# Reading a phenylalanine-centred site on a DUF4360 protein

The most distinctive feature of this site is a phenylalanine on a target strand, an exposed aromatic ring among mostly polar neighbours. The target is a DUF4360 domain-containing protein from Silvanigrellaceae, a family of bacteria; the sequence shown may be one domain of it. The binder is a minibinder of 64 residues. All the structures and binding results described here were computed by models; none was measured in a laboratory.

Target sequence: MKFLRKFIIGVFGISFAMNASADLPPYVTIPPSVNGQANPSYGGTGCPAGTARAAVSPDLGSFTMIFDEYVVEALGSNSTSRKNCQILVNFDFPQGWSYSLVRLDYRGFYSLSAGATAKQQSLYYFQGSLQQGRLFTMFTGPAQGDYTISDTLGINDLVWSPCGEKRALNINSSLLAQVSSNNPSGFAQLTTDSIDGTVKTTYALKWKKCEQ

Starting binder sequence: MSEYERLIKRLEEAAEAIEKMKKFYQENGPKITDEEEKRLLSQFYEHNIKRNIKKIEKLLKELQ

The distinctive ring is the target's F187. In the starting design, three binder residues cover it: F24 on helix 1, and L41 and F44 on helix 2. Around it, the target offers L75 as a greasy neighbour, E73 and Q189 as polar ones, and S185 in a loop beside F24. At one end of the site lie two acids, D68 and E69, faced by the binder's R10, K55 and K58. At the other, P142 and Q144 meet the binder's L40 and Q43.

## The aromatic centre around F187

The first variant combines four swaps: N28L on helix 1, and F44Y, N48D and K58E on helix 2. Predicted binding is far weaker, so the starting design remains the best design so far. There, N28 hydrogen-bonds to the backbone of the target's S185, F44 covers E73, L75, F187 and Q189, N48 hydrogen-bonds to E73, and K58 pairs with D68. The model cannot place the variant reliably, so its new contacts cannot be read. One likely factor is charge: N48D and K58E both put an acid where the target already has one.

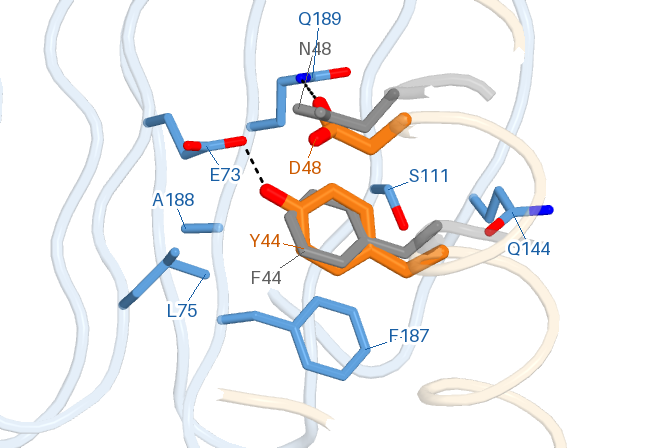
Close-up of F44Y and N48D with the target's E73, L75, S111, Q144, F187, A188 and Q189; the old side chains are gray, the new ones orange and the target's residues blue. These views use one predicted model apiece and draw its polar contacts as dashes; the description keeps to bonds found in a majority of the models.

The second variant pairs R6K, near the start of helix 1, with F44Y on helix 2. Predicted affinity falls, and the best design so far is unchanged. R6 only grazes the target's A49, and K6 has no lasting contact. Y44 keeps all of F44's neighbours, adds S111 and gains a hydrogen bond to E73. The contact list therefore does not explain the loss, and with two swaps together neither can be blamed yet.

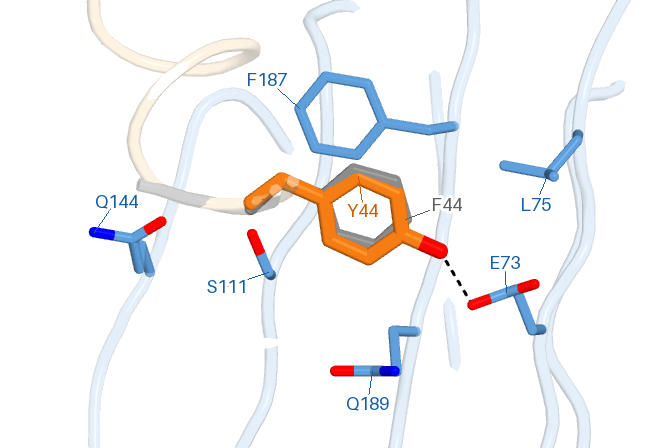
Close-up of F44Y with the target's E73, L75, S111, Q144, F187 and Q189.

The next variant carries M21I and F24Y on helix 1, with L40Q and F44V on helix 2. Computed binding goes down by a large margin; the best design so far stands. Before the swaps, M21 lightly touches the target's E73 and L75, F24 lies against L75, S185 and F187, L40 meets P142, and F44 spans the central strands. No reliable placement emerges afterwards. A plausible reason is lost greasy surface, since L40Q adds polarity and F44V removes an aromatic ring, but the shares cannot be separated.

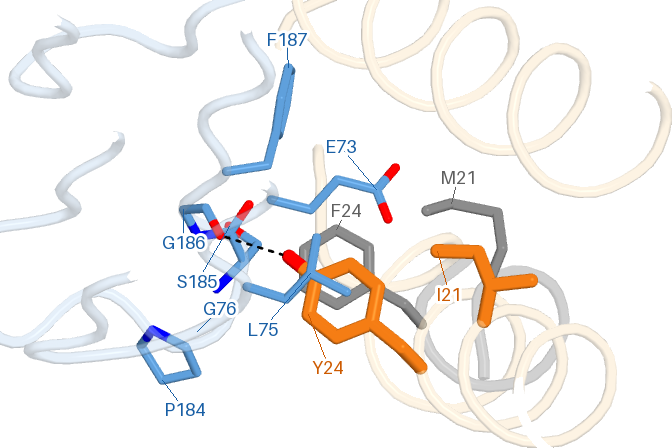
Close-up of F24Y and M21I with the target's E73, L75, G76, P184, S185, G186 and F187.

## The proline edge and the neighbouring strands

Here two neighbouring positions on helix 2 change: L40M and Q43N. The pair is predicted to weaken binding, and the best design so far is kept. L40 starts against the target's P142; M40 instead touches A143, Q144 and F187, while its backbone hydrogen-bonds to Q144. N43 retains Q43's hydrogen bond to Q144 and also rests against it. Elsewhere, F44 reaches A188, R51 forms a salt bridge with E73, and K58 hydrogen-bonds to the backbone of G50. More contacts accompany a worse prediction, and nothing listed resolves that, although contact with P142 is lost.

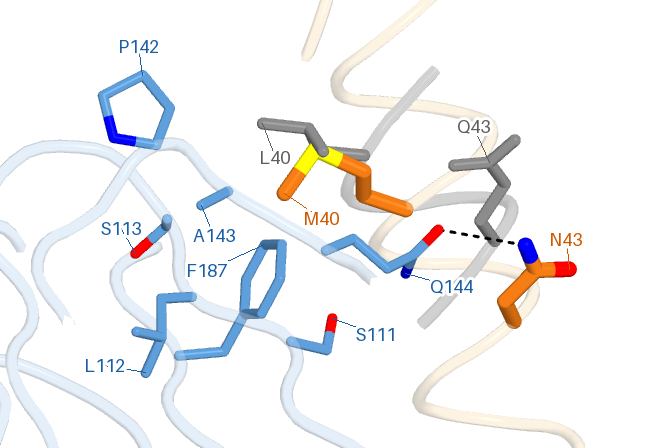
Close-up of L40M and Q43N with the target's S111, L112, S113, P142, A143, Q144 and F187.

A single swap follows on helix 1: F24Y. Predicted binding is weaker, and the best design so far does not change. F24 touches the target's L75, S185 and F187. Y24 holds on to L75 and S185 and gains hydrogen bonds to the backbone of S185 and G186, but its contact with F187 disappears. The likely lesson is that the new polar contacts do not repay the lost aromatic neighbour. Only one residue changed, so the predicted loss belongs to this swap.

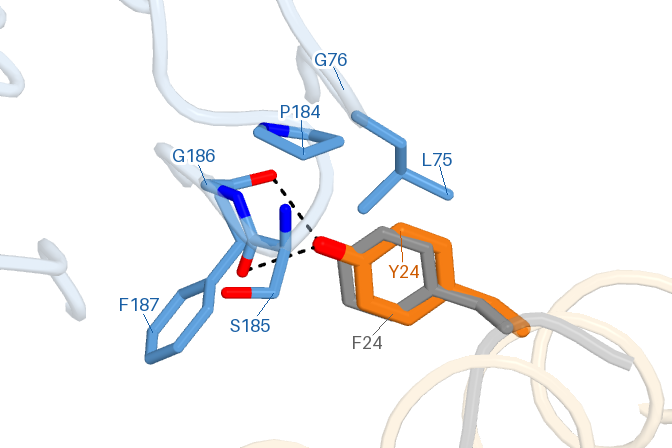
Close-up of F24Y with the target's L75, G76, P184, S185, G186 and F187.

F44Y now appears alone, on helix 2. Again predicted affinity falls, leaving the best design so far in place. Y44 still covers the target's E73, L75, F187 and Q189, as F44 does, and adds a hydrogen bond to E73. This isolates the swap: in this background, tyrosine costs predicted binding without help from R6K. Perhaps the added hydroxyl is a poor fit for a largely greasy setting, though the contacts themselves show no loss.

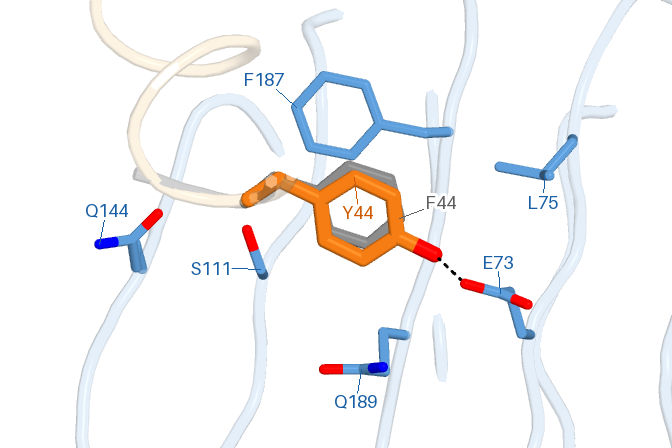
Close-up of F44Y with the target's E73, L75, S111, Q144, F187 and Q189.

Four swaps come together next: R10E and E13R on helix 1, F44M and R51Q on helix 2. Computed binding drops steeply, and the best design so far survives. R10 had paired with the target's E69, while E13 sat near that same acid with a matching negative charge. F44 covered the centre, and R51 lay against V71. The variant has no trustworthy placement. R10E probably hurts by setting an acid against E69; E13R might have offset that, but the combination hides each contribution.

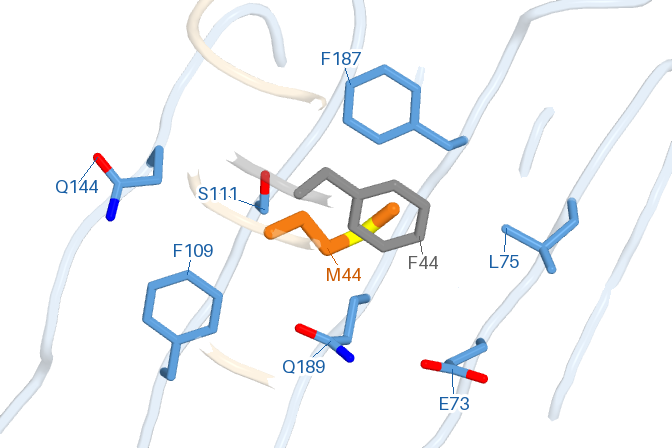
Close-up of F44M with the target's E73, L75, F109, S111, Q144, F187 and Q189.

## The Q189 strand and the acidic end

The next variant makes two swaps, Q26E on helix 1 and N48T on helix 2. Predicted binding is stronger, and this variant becomes the best design so far. Position 26 has no steady target contact before or after. At position 48, the asparagine's hydrogen bond to the target's E73 gives way to a threonine hydrogen bond to Q189. Threonine's small polar side chain suits a polar partner such as glutamine, which may help, but the gain cannot be assigned to N48T alone.

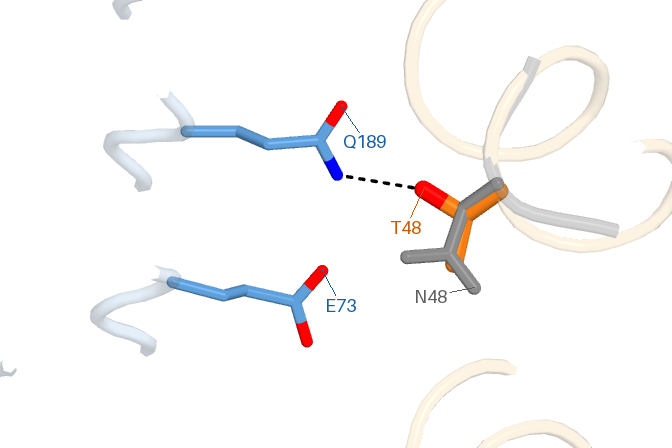
Close-up of N48T with the target's E73 and Q189.

One swap is then made near the end of helix 2, K55L. It is predicted to strengthen binding, and it is carried forward. K55 had both lain against the target's E69 and formed a salt bridge with it; L55 keeps only the packing. Meanwhile R10 gains a hydrogen bond to the backbone of G50 and a salt bridge with D68, K58 settles against D68, and M21 loses L75. A lysine opposite an acid looks ideal on paper, yet here leucine scores better in the prediction, perhaps because R10 and K58 already supply positive charge.

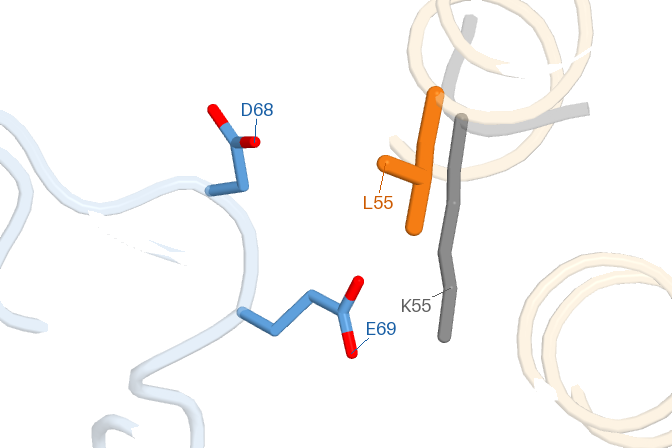
Close-up of K55L with the target's D68 and E69.

Four swaps follow: E13N, A15E and N28Q on helix 1, and E36D on helix 2. Predicted affinity rises, giving a new best design so far. N13 removes a negative charge that sat close to the target's E69. Positions 15 and 36 touch nothing steadily in either version. N28 rests against S185, whereas the longer Q28 reaches P184 as well, and L55 now also meets D68. Relief of like charge at position 13 is a reasonable partial explanation, but the four swaps are not separated.

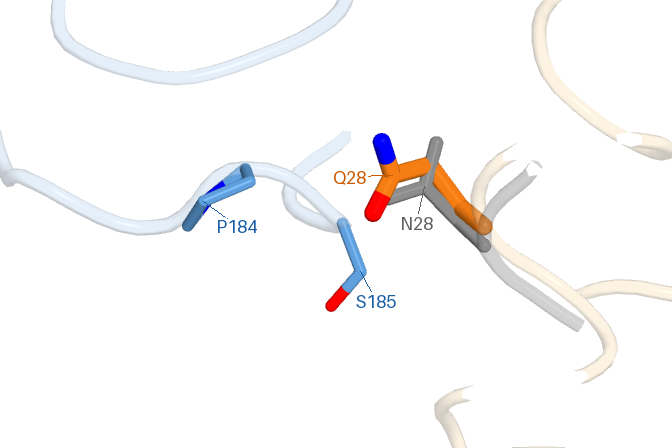
Close-up of N28Q with the target's P184 and S185.

## The Q144 side

This variant joins M21V on helix 1 to Q43N on helix 2. Predicted binding is essentially unchanged, so the best design so far is retained. M21 only brushes the target's E73 and L75, and V21 has no steady contact. N43 preserves the hydrogen bond to Q144, L40 adds one from its backbone to the same residue, and F44 loses S111. Asparagine and glutamine carry the same amide group, which probably explains why the side-chain bond persists.

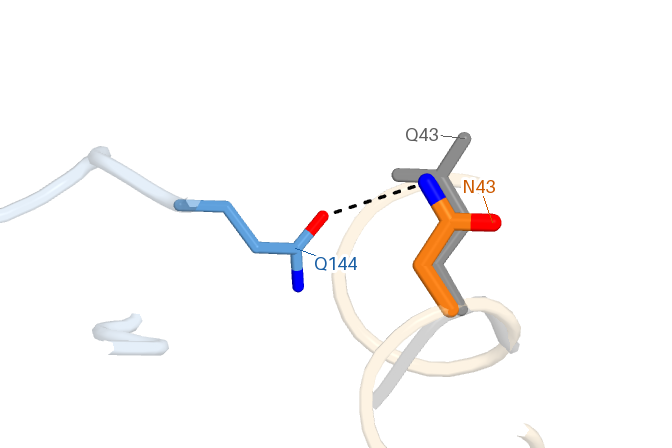
Close-up of Q43N with the target's Q144.

Q43N returns, this time beside T33K in the loop between the helices. Computed binding neither rises nor falls noticeably, and the best design so far holds. Residue 33 lacks a steady target contact as threonine or as lysine. N43 again hydrogen-bonds to the target's Q144, with L40's backbone joining in. Like the previous variant, this one suggests that either amide side chain is tolerated at position 43.

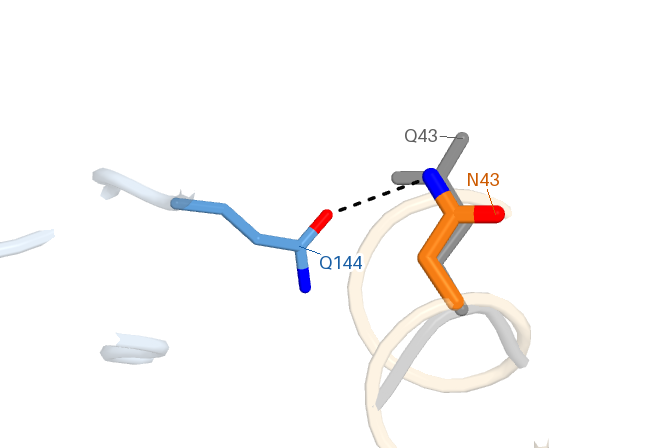
Close-up of Q43N with the target's Q144.

## L75, F187 and the flanking contacts

Next come M21I, F24I and Q28M on helix 1, together with L41F on helix 2. Predicted binding is much weaker; the best design so far stays put. F24's contacts with the target's L75, S185 and F187 shrink to a light touch on L75 from I24. M28 still meets P184 and S185, and F41 still meets F187. L40 loses Q144 and F187, and F44 loses S111. The missing aromatic ring at position 24 is a likely contributor, though not an isolated one.

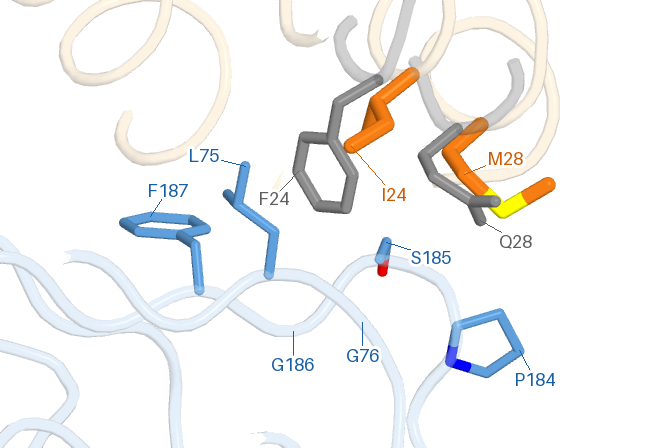
Close-up of F24I and Q28M with the target's L75, G76, P184, S185, G186 and F187.

A lone swap returns to the middle of helix 2: F44D. It is predicted to weaken binding, and the best design so far is not replaced. F44 covers the target's E73, L75, S111, F187 and Q189. D44 hydrogen-bonds to S111 and Q189 and still touches S111 and F187, but it loses L75 and places its negative charge near E73. Q43 also trades its hydrogen bond to Q144 for simple contact, while L40's backbone bonds there. Lost greasy contact and like charge together probably outweigh the new hydrogen bonds.

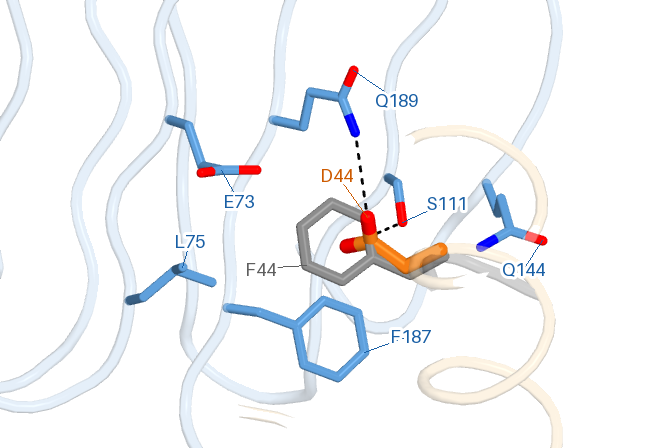
Close-up of F44D with the target's E73, L75, S111, Q144, F187 and Q189.

Helix 2 then takes two swaps, L40V and H47E. Predicted affinity falls sharply, and the best design so far remains. The shorter V40 keeps the target's Q144 and F187 but loses P142. H47's contact with F109 vanishes in E47. R51 gains a hydrogen bond to Q189 while giving up T191 and its salt bridge with D193. The losses fit the weaker prediction, but the two swaps cannot be weighed separately.

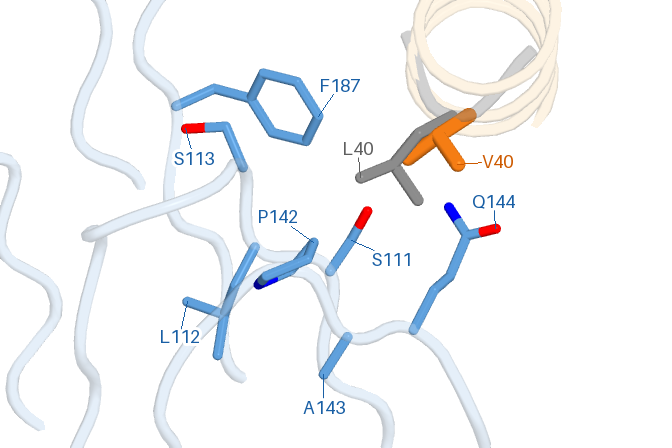
Close-up of L40V with the target's S111, L112, S113, P142, A143, Q144 and F187.

Another variant combines F24H on helix 1 with L55F on helix 2. Computed binding goes down by a wide margin, so the best design so far is untouched. H24 keeps the target's L75 and S185 and gains a hydrogen bond to the backbone of P184, but loses F187. F55 still covers D68 and E69. Q43 adds contact with Q144, L40 leaves F187, and F44 leaves E73. Histidine is more polar than phenylalanine, a plausible handicap beside F187, though L55F may share the blame.

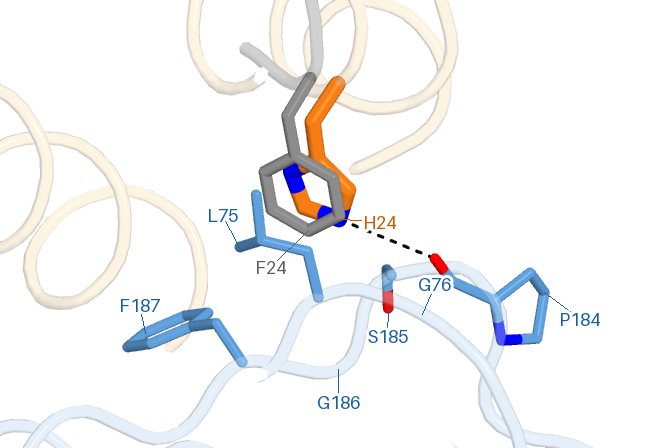
Close-up of F24H with the target's L75, G76, P184, S185, G186 and F187.

## The overall best design

The overall best is the design that gained E13N, A15E, N28Q and E36D on top of Q26E, N48T and K55L. Its predicted binding is far stronger than that of the starting design, and its modelled interface is confident.

Final binder sequence: MSEYERLIKRLENAEEAIEKMKKFYEEQGPKITDEDEKRLLSQFYEHTIKRNIKLIEKLLKELQ

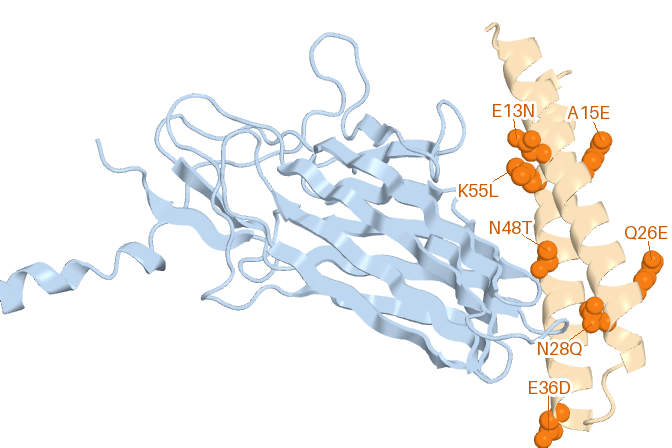
The whole final complex, with the target pale blue, the binder pale orange and the side chains that differ from the start as orange spheres.

## What this target wants from a binder

The predictions favor an aromatic, nonpolar centre. Phenylalanine at positions 24 and 44 covers the target's F187 and L75. Tyrosine at either position is predicted to weaken binding on its own, as is aspartate at 44, even though each gains hydrogen bonds. A new hydrogen bond is therefore no guarantee of a better design here.

Beside that centre, leucines at 40 and 41 cover P142, Q144 and F187. Methionine, glutamine and valine at 40, and phenylalanine at 41, appear only in weaker-scoring combinations, so the case for leucine is suggestive rather than settled. At 43, an amide side chain suits Q144, and glutamine and asparagine look interchangeable in the two predictions that came out level.

The acidic end favors positive charge at 10 and 58, facing D68 and E69, but not at every position: leucine at 55 is predicted to beat lysine by itself. R51, which pairs with D193 in the final model, also looks worth keeping. Acids placed towards D68, E69 or E73 are best avoided, although only F44D tests this alone.

Smaller polar contacts finish the site: threonine at 48 towards Q189, and glutamine at 28 beside P184 and S185. Both arrived with other swaps, so their individual value remains open. H47 against F109 is likewise a sensible contact to preserve, with the same caution.